Client: The target is a DUF86 domain-containing protein, and its site is a group of helices with their adjoining loops. The binder is a 70-residue minibinder.

Target sequence: MTRDAAVLLDDILESIEKIEEYARGANERDFKSDGLMQDAILRRLELIGEAVKSIPEKTRSENPRVPWREIAGLRDVLIHAYFGVEPERVWKVVKRDLPALKREATRLRDSLKKR

Starting binder: MTKEEIERMRRDFEEFLREAKRRVKAGEITSEEAKRLFDELAEEKGYRKGFQLMFFFFFGKLQDMLHELQ

The predicted pose of the binder on its target:
């Protein structure tokens, strides 16, 4: 149980680090014009959402400042993107949320490892 | 964001989606008006300071709902 959740958080952190790598040196204009970068980042967001789905609710409740339910639902909204995912909204998630999510996921993983 | 802020934001967006669905079906607003009202709600409530993931998720739900009505 505790070891499995820590592994899921490691997977989440790996995906965040990949998104950071893909976005390195880019600005919003670069992101909006680069379909390969968009697809790579969107796929990592889907993987984050799938990993969050597997984290037990008890573990999620230990960090209630993260919107776990909405993160878990990311794949649902992304697979219906035939209406056009607005890339500026994705870019805001990348630039504004990921640093905080990385900190919170790291804290939770480290807490679980000390158990 | 606090747990209470997340829960309030979640309730507000869920209520918005229900009302937007009713208003679009009734012809009271267009799909484009519903999208503008979504952003206005976020700004009016000060939610822009929180996780942008919540806006992304709920805007995605709005887009799905609007497609199903079209």
């Amino acid at each position: 149980m505790t070891r499995d959740a820590a592994v899921l958080l490691d997977d989440i952190l790996e995906s965040i680090e990949k998104i950071e790598e893909y976005a390195r040196g880019a600005n919003e204009r670069d992101f909006k014009s680069d379909g390969l970068m968009q697809d790579a980042i969107l796929r990592r967001l889907e993987l984050i959402g799938e990993a969050v789905k597997s984290i037990p609710e008890k573990t999620r409740s230990e960090n209630p400042r993260v919107p776990w339910r909405e993160i878990a639902g990311l794949r649902d909204v992304l697979i219906h993107a035939y209406f056009g995912v607005e890339p500026e909204r994705v870019w805001k998630v990348v630039k504004r949320d990921l640093p905080a999510l990385k900190r919170e996921a790291t804290r939770l993983r480290d807490s679980l490892k000390k158990r | 964001m606090t747990k209470e802020e997340i829960e309030r934001m979640r309730r507000d967006f869920e209520e918005f989606l229900r009302e937007a669905k009713r208003r679009v079906k009734a012809g009271e607003i267009t799909s484009e008006e519903a999208k503008r009202l979504f952003d206005e709600l976020a700004e009016e409530k000060g939610y822009r300071k929180g996780f942008q993931l919540m806006f992304f998720f709920f805007f995605g739900k709005l887009q799905d709902m609007l497609h199903e009505l079209q």

Consultant: The binder's third helix lies along the site, from target D97, past nonpolar I71, L74 and V77, to H80. Its first helix meets the target's P64 to P67 loop and the charged R69 and E70. All structures here are modeled, so every effect on binding is a prediction, not a measurement. Each mutant is built on, and compared with, the best binder so far, called the reference.

Client: Binder Q52, in helix 3, touches target K92, V93, R96 and D97, and its backbone hydrogen-bonds to D97. Q52R: good idea or bad idea for binding?

Consultant: Bad idea; predicted binding drops sharply. The mutant has no reliable bound arrangement. Arginine probably brings unwelcome positive charge next to target K92 and R96.

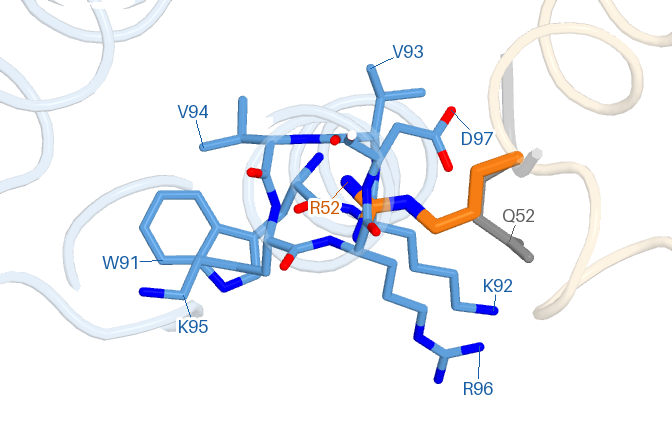
Q52R laid onto the reference pose near target K92, V93, R96 and D97, with the old side chain gray, the new one orange and target residues blue. Dashes in these pictures mark polar contacts in a single prediction; the discussion ignores those that don't recur across predictions.

Client: Binder F56, in helix 3, rests against target L74, L78, V85, R89 and V90. Does F56L leave binding intact?

Consultant: Yes, and it is predicted to improve it, so F56L enters the reference. Leucine contacts target L74, L78 and V93, while binder D64 loses its packing against target H80. The smaller, still nonpolar side chain may fit this hydrophobic patch more comfortably than a rigid ring.

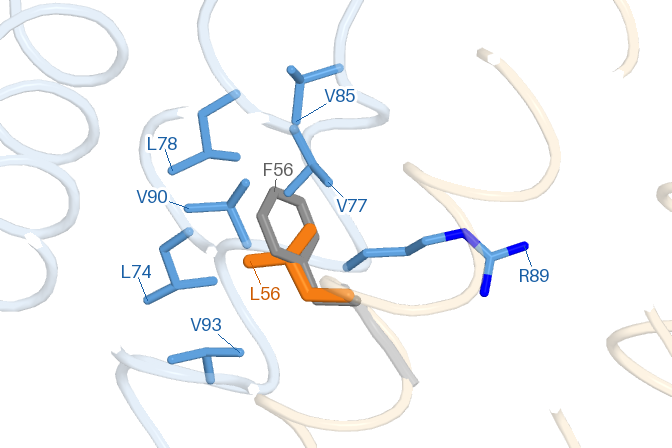
F56L among target L74, L78, V85, V90 and V93.

Client: Binder F58, also in helix 3, leans on target E70. Does F58V make the binder less effective?

Consultant: Yes, far less effective in the prediction, with no dependable placement on the target. Valine may be too short to cover the carbon stretch of E70, and its branching next to the backbone suits helices poorly.

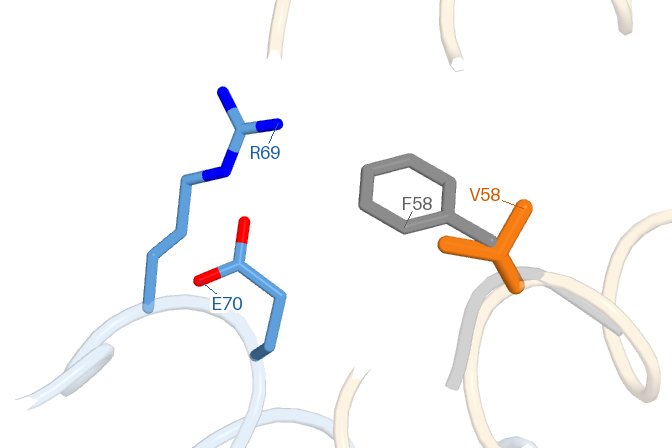
F58V laid onto the reference pose beside target R69 and E70.

Client: Binder G50, in the loop before helix 3, only grazes target D97. Quick sanity check on G50K: gain, loss, or wash?

Consultant: A large predicted loss. Lysine also just brushes D97, forming no salt bridge, so the contacts don't explain it. The loop may need a backbone shape that glycine adopts more easily.

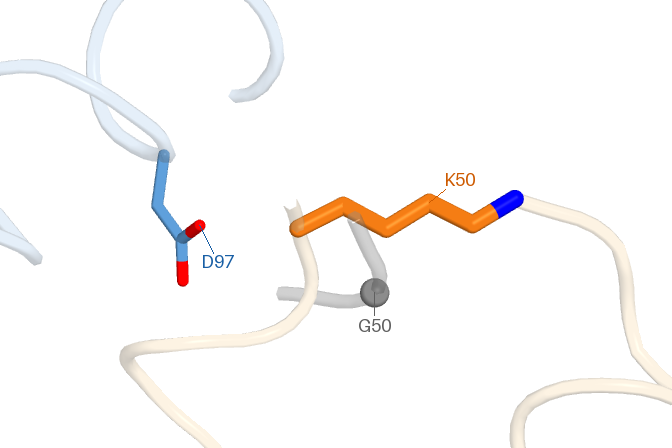
G50K near target D97.

Client: Back to binder Q52, against target K92, V93, R96 and D97. Predict the consequence of Q52I for target engagement.

Consultant: Probably much weaker engagement, and the modeled complex is too uncertain to read contacts from. Since both arginine and isoleucine fare badly, charge cannot be the whole story. Glutamine's neutral, polar, slender side chain seems suited to these mostly charged neighbors.

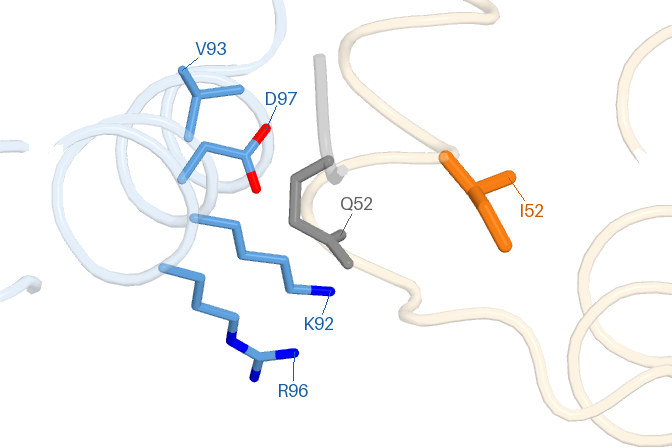
Q52I laid onto the reference pose by target K92, V93, R96 and D97.

Client: Binder F59, in helix 3, lies against target E86 and R89. What's the binding verdict on F59E?

Consultant: Unfavorable: much weaker predicted binding, without a well-defined complex. Glutamate might attract R89, but it gives up the ring's broad surface and probably repels E86.

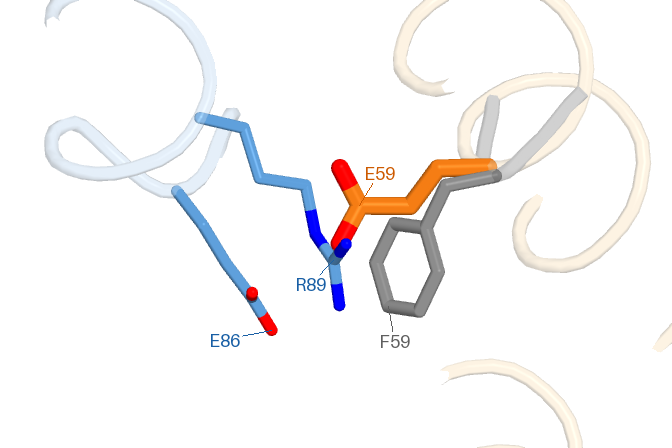
F59E laid onto the reference pose by target E86 and R89.

Client: And F59W, replacing that same ring beside target E86 and R89: good idea or bad?

Consultant: Neither, really. Predicted binding holds steady, and the reference keeps F59. Tryptophan meets the same residues, which suggests that phenylalanine already supplies enough aromatic surface.

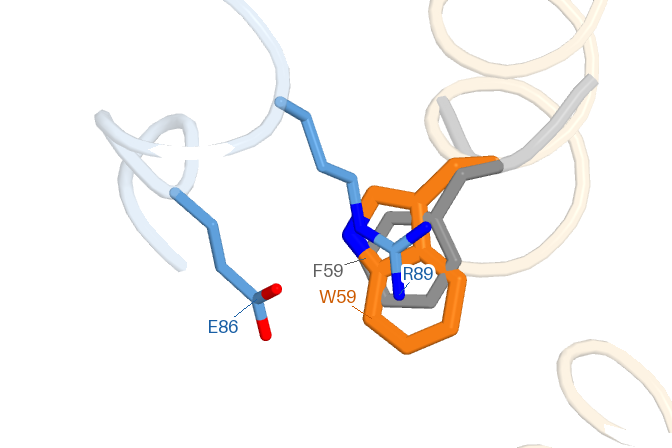
F59W with target E86 and R89.

Client: Binder F57, in helix 3, covers target E70, G73 and V77. Does F57R leave binding intact?

Consultant: No, it is predicted to impair binding severely, and no clear docking emerges. Target G73 has no side chain, leaving a shallow hollow that a flat ring can fill. Flexible, charged arginine is probably a poor substitute.

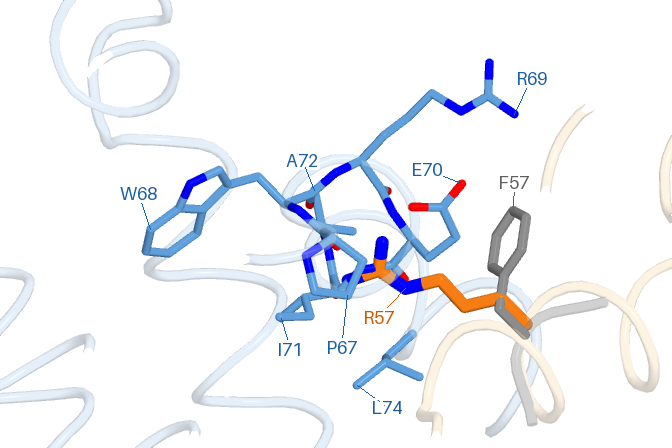
F57R laid onto the reference pose near target R69, E70, I71 and L74.

Client: In the reference, binder Q63 in helix 3 touches target F83. Does Q63K render the binder less effective?

Consultant: Yes, it is expected to be far less effective. Its position on the target is unresolved, so contacts offer no explanation. Possibly a neutral amide sits against this target loop more easily than a charge that needs surrounding water.

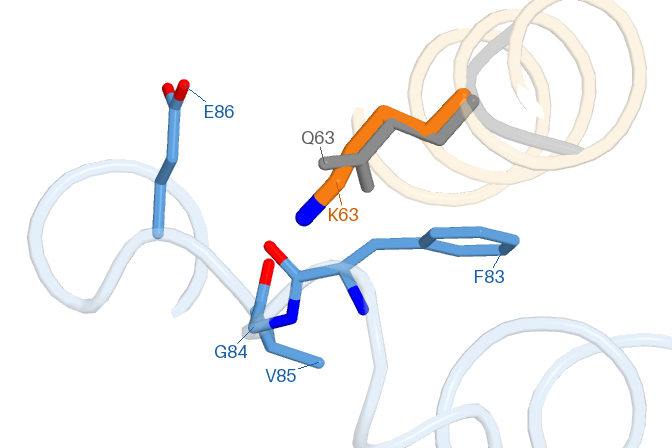
Q63K laid onto the reference pose by target F83, G84, V85 and E86.

Client: Binder M1, at the chain's tip, has only a glancing contact with target R65. M1E: gain, loss, or wash?

Consultant: A predicted wash, so M1 stays. Glutamate finds no lasting partner, though binder T2 now touches R65. The terminus is probably too mobile and exposed for an opposite charge to help.

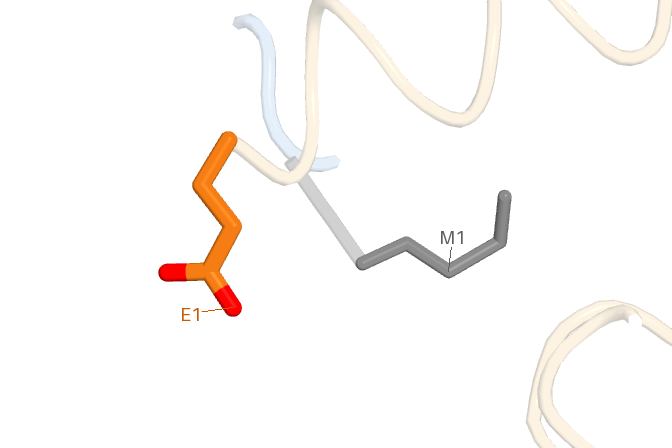
M1E, with the old binder laid onto the new pose and no target residue close enough to draw.

Client: Binder L53, in helix 3, nestles against target I71, L74, V93 and D97, with a backbone hydrogen bond to D97. Predict the consequence of L53F for engagement.

Consultant: Probably no change, and L53 stays. Phenylalanine keeps those interactions and reaches target L101. Elsewhere, binder D64 regains its packing against target H80, while binder F51 loses target P67. The pocket seems to accept a larger nonpolar group, with gains and losses perhaps canceling.

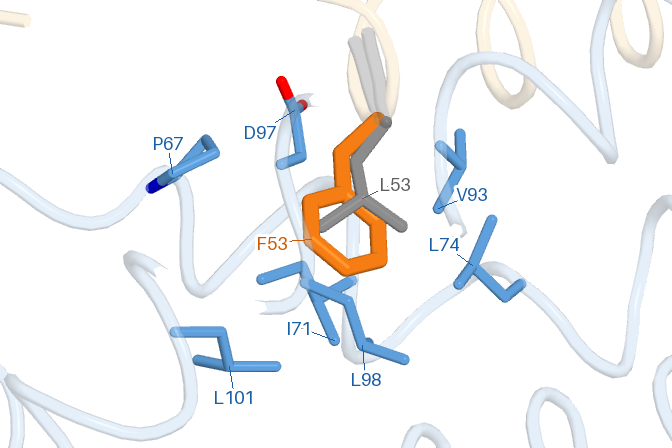
L53F among target I71, L74, V93, D97 and L101.

Client: Binder D64, late in helix 3, hydrogen-bonds to target H80. What's the verdict on D64I?

Consultant: Favorable: stronger predicted binding, making F56L+D64I the reference. Isoleucine gives up the hydrogen bond and settles against target V77, H80 and F83. Covering that largely nonpolar surface is probably worth more than a polar bond that competes with water.

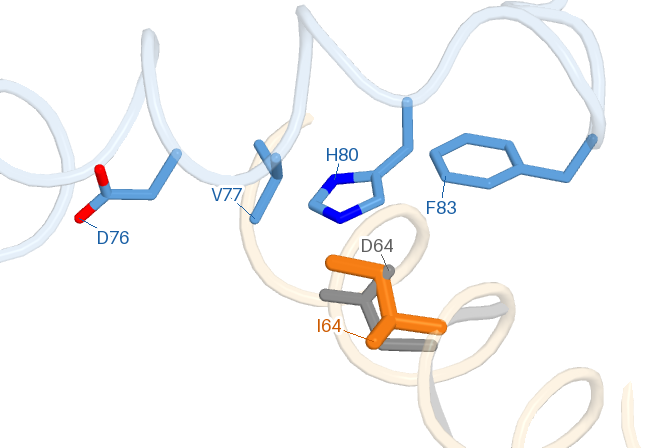
D64I with target D76, V77, H80 and F83.

Client: Binder F59 still faces target E86 and R89. F59Y: good idea or bad idea?

Consultant: Neither; computed binding stays level, and the edit is not kept. Tyrosine preserves both contacts and adds a hydrogen bond to E86, which may only repay the cost of stripping water from the partners.

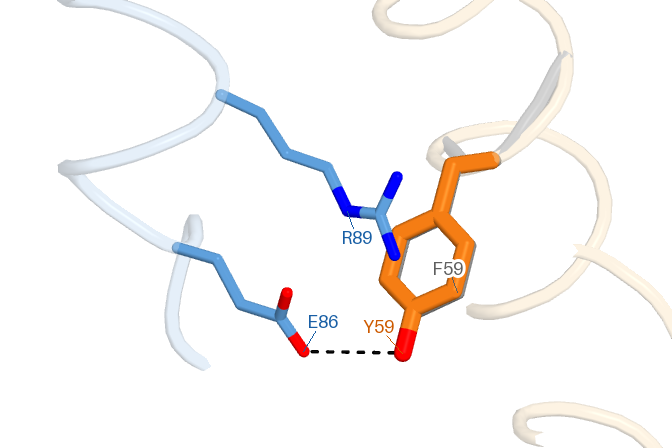
F59Y beside target E86 and R89.

Client: Binder F51, in the loop before helix 3, touches target P67 and D97. Does F51W leave binding intact?

Consultant: Yes, and modeled binding improves, so the reference becomes F51W+F56L+D64I. Tryptophan contacts target V66, P67, D97, A100 and L101 and hydrogen-bonds to the backbone of R65. Binder L56 loses target V90, and binder I64 loses target F83. The larger ring likely outweighs those losses by filling the space between the target's loop and helix, with its NH as an anchor.

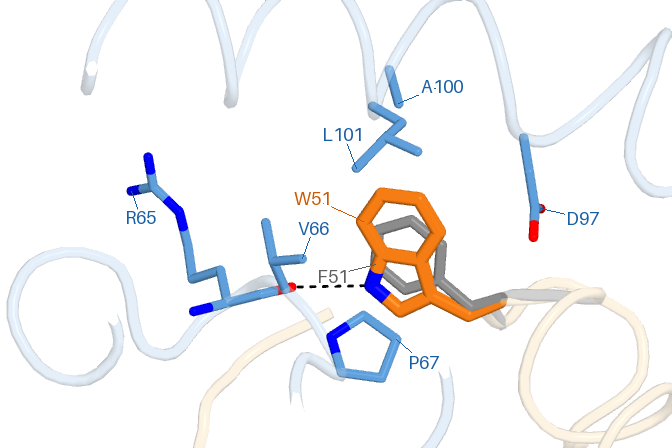
F51W among target R65, V66, P67, D97, A100 and L101.

Client: On this reference, with binder F59 against target E86 and R89, does F59Y make the binder less effective?

Consultant: No; equally effective by prediction, so F59 remains. Tyrosine again keeps both contacts and hydrogen-bonds to E86, and binder I64 recovers target F83. The ring appears to matter more than its hydroxyl.

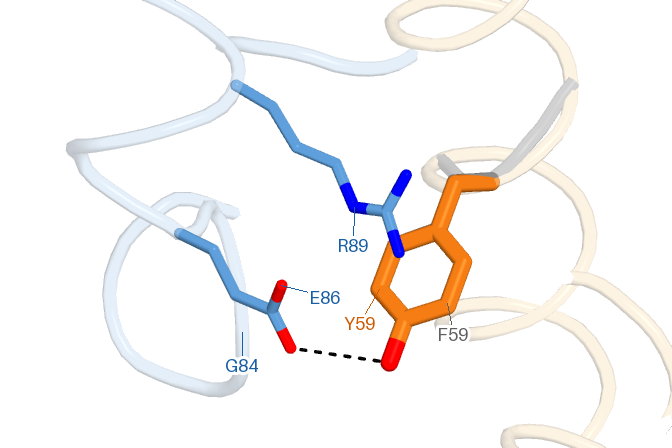
F59Y with target G84, E86 and R89.

Client: Binder L53 sits among target I71, L74, V93 and D97. Quick check on L53K: gain, loss, or wash?

Consultant: A heavy predicted loss, with no trustworthy bound structure. D97 might look like a partner for lysine, but the rest of the pocket is nonpolar. Leucine and phenylalanine both fit, so burying a charge is the likely problem.

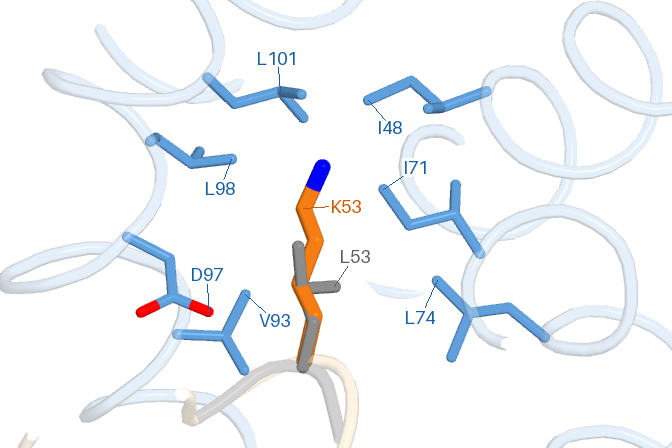
L53K laid onto the reference pose among target I71, L74, V93, D97 and L101.

Client: Binder F38, in helix 2, scarcely reaches target R89. Predict what F38Y does to engagement.

Consultant: Probably much weaker engagement, with the binding geometry left uncertain. So marginal a contact doesn't account for that. The added hydroxyl might disturb packing between the binder's own helices.

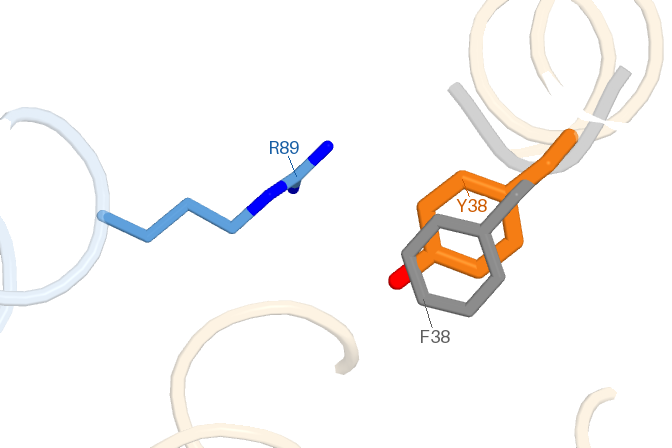
F38Y laid onto the reference pose near target R89.

Client: Binder I64 now contacts target V77, H80 and A81. What's the binding verdict on I64W?

Consultant: Indifferent: no real predicted change, so I64 stays. Tryptophan meets target D76, V77 and H80. Binder L53 loses target L74, binder H67 loses target F83, and binder R48 approaches the like charge of target R89. Either hydrophobic residue seems able to cover this patch, with no net benefit from extra bulk.

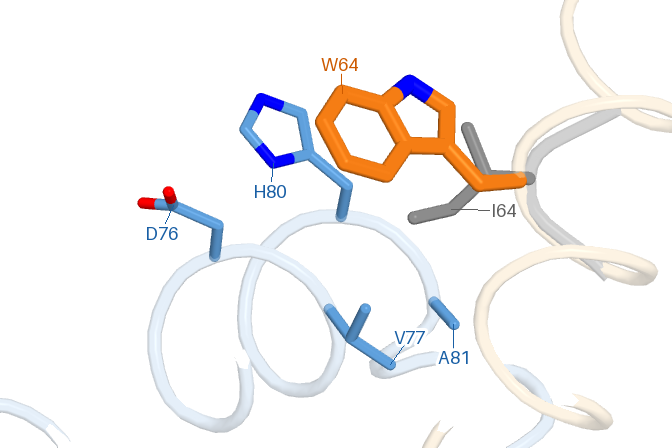
I64W with target D76, V77, H80 and A81.

Client: Binder F58 still rests on target E70. F58T: good idea or bad idea?

Consultant: Bad idea; expected binding falls steeply, and the mutant has no convincing fit to the target. Threonine, like valine, is short and branched near the backbone. As the polar and nonpolar versions both suffer, the likely cause is the missing ring, a less stable helix, or both.

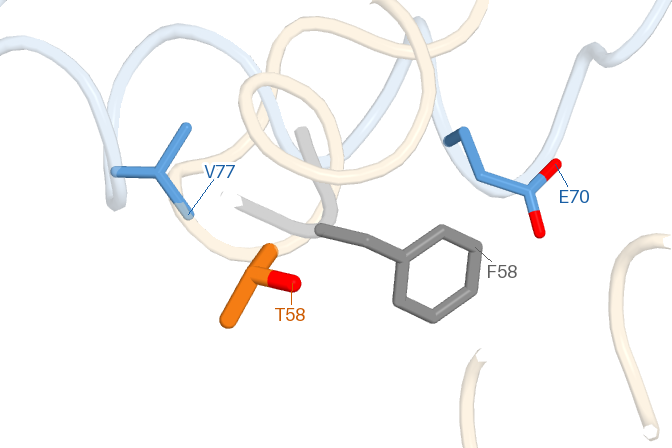
F58T laid onto the reference pose near target E70 and V77.

Client: Which design comes out best overall?

Consultant: F51W+F56L+D64I, which is predicted to bind far better than the start and has a confidently modeled interface.

Its sequence: MTKEEIERMRRDFEEFLREAKRRVKAGEITSEEAKRLFDELAEEKGYRKGWQLMFLFFFGKLQIMLHELQ

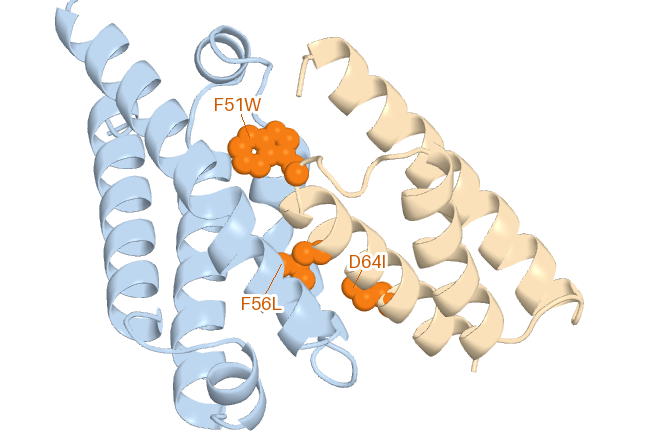
The whole final complex, with the target pale blue, the binder pale orange and the side chains of F51W+F56L+D64I as orange spheres.

Client: So what does this target want from a binder?

Consultant: The predictions favor a largely nonpolar face on helix 3 and the loop before it. On the binder, that means tryptophan at 51 beside target P67, leucine or phenylalanine at 53, and leucine over phenylalanine at 56 against target L74 and L78. They favor keeping phenylalanine at 57 and 58, an aromatic ring at 59, and isoleucine or tryptophan at 64 over target V77 and H80.

Around that face, they favor retaining binder G50, F38 and the neutral Q52 and Q63. Binder R10, E14 and D39 form modeled salt bridges with target E70, R69 and R89 respectively, though no mutant tests their worth.

They argue against positive charge at binder 50, 52, 53, 57 or 63, glutamate at 59, and side chains branched near the backbone at 52 or 58. A nearby opposite charge or an extra hydrogen bond is not enough by itself: the predicted gains come with hydrophobic side chains that appear to match the shape of their patch.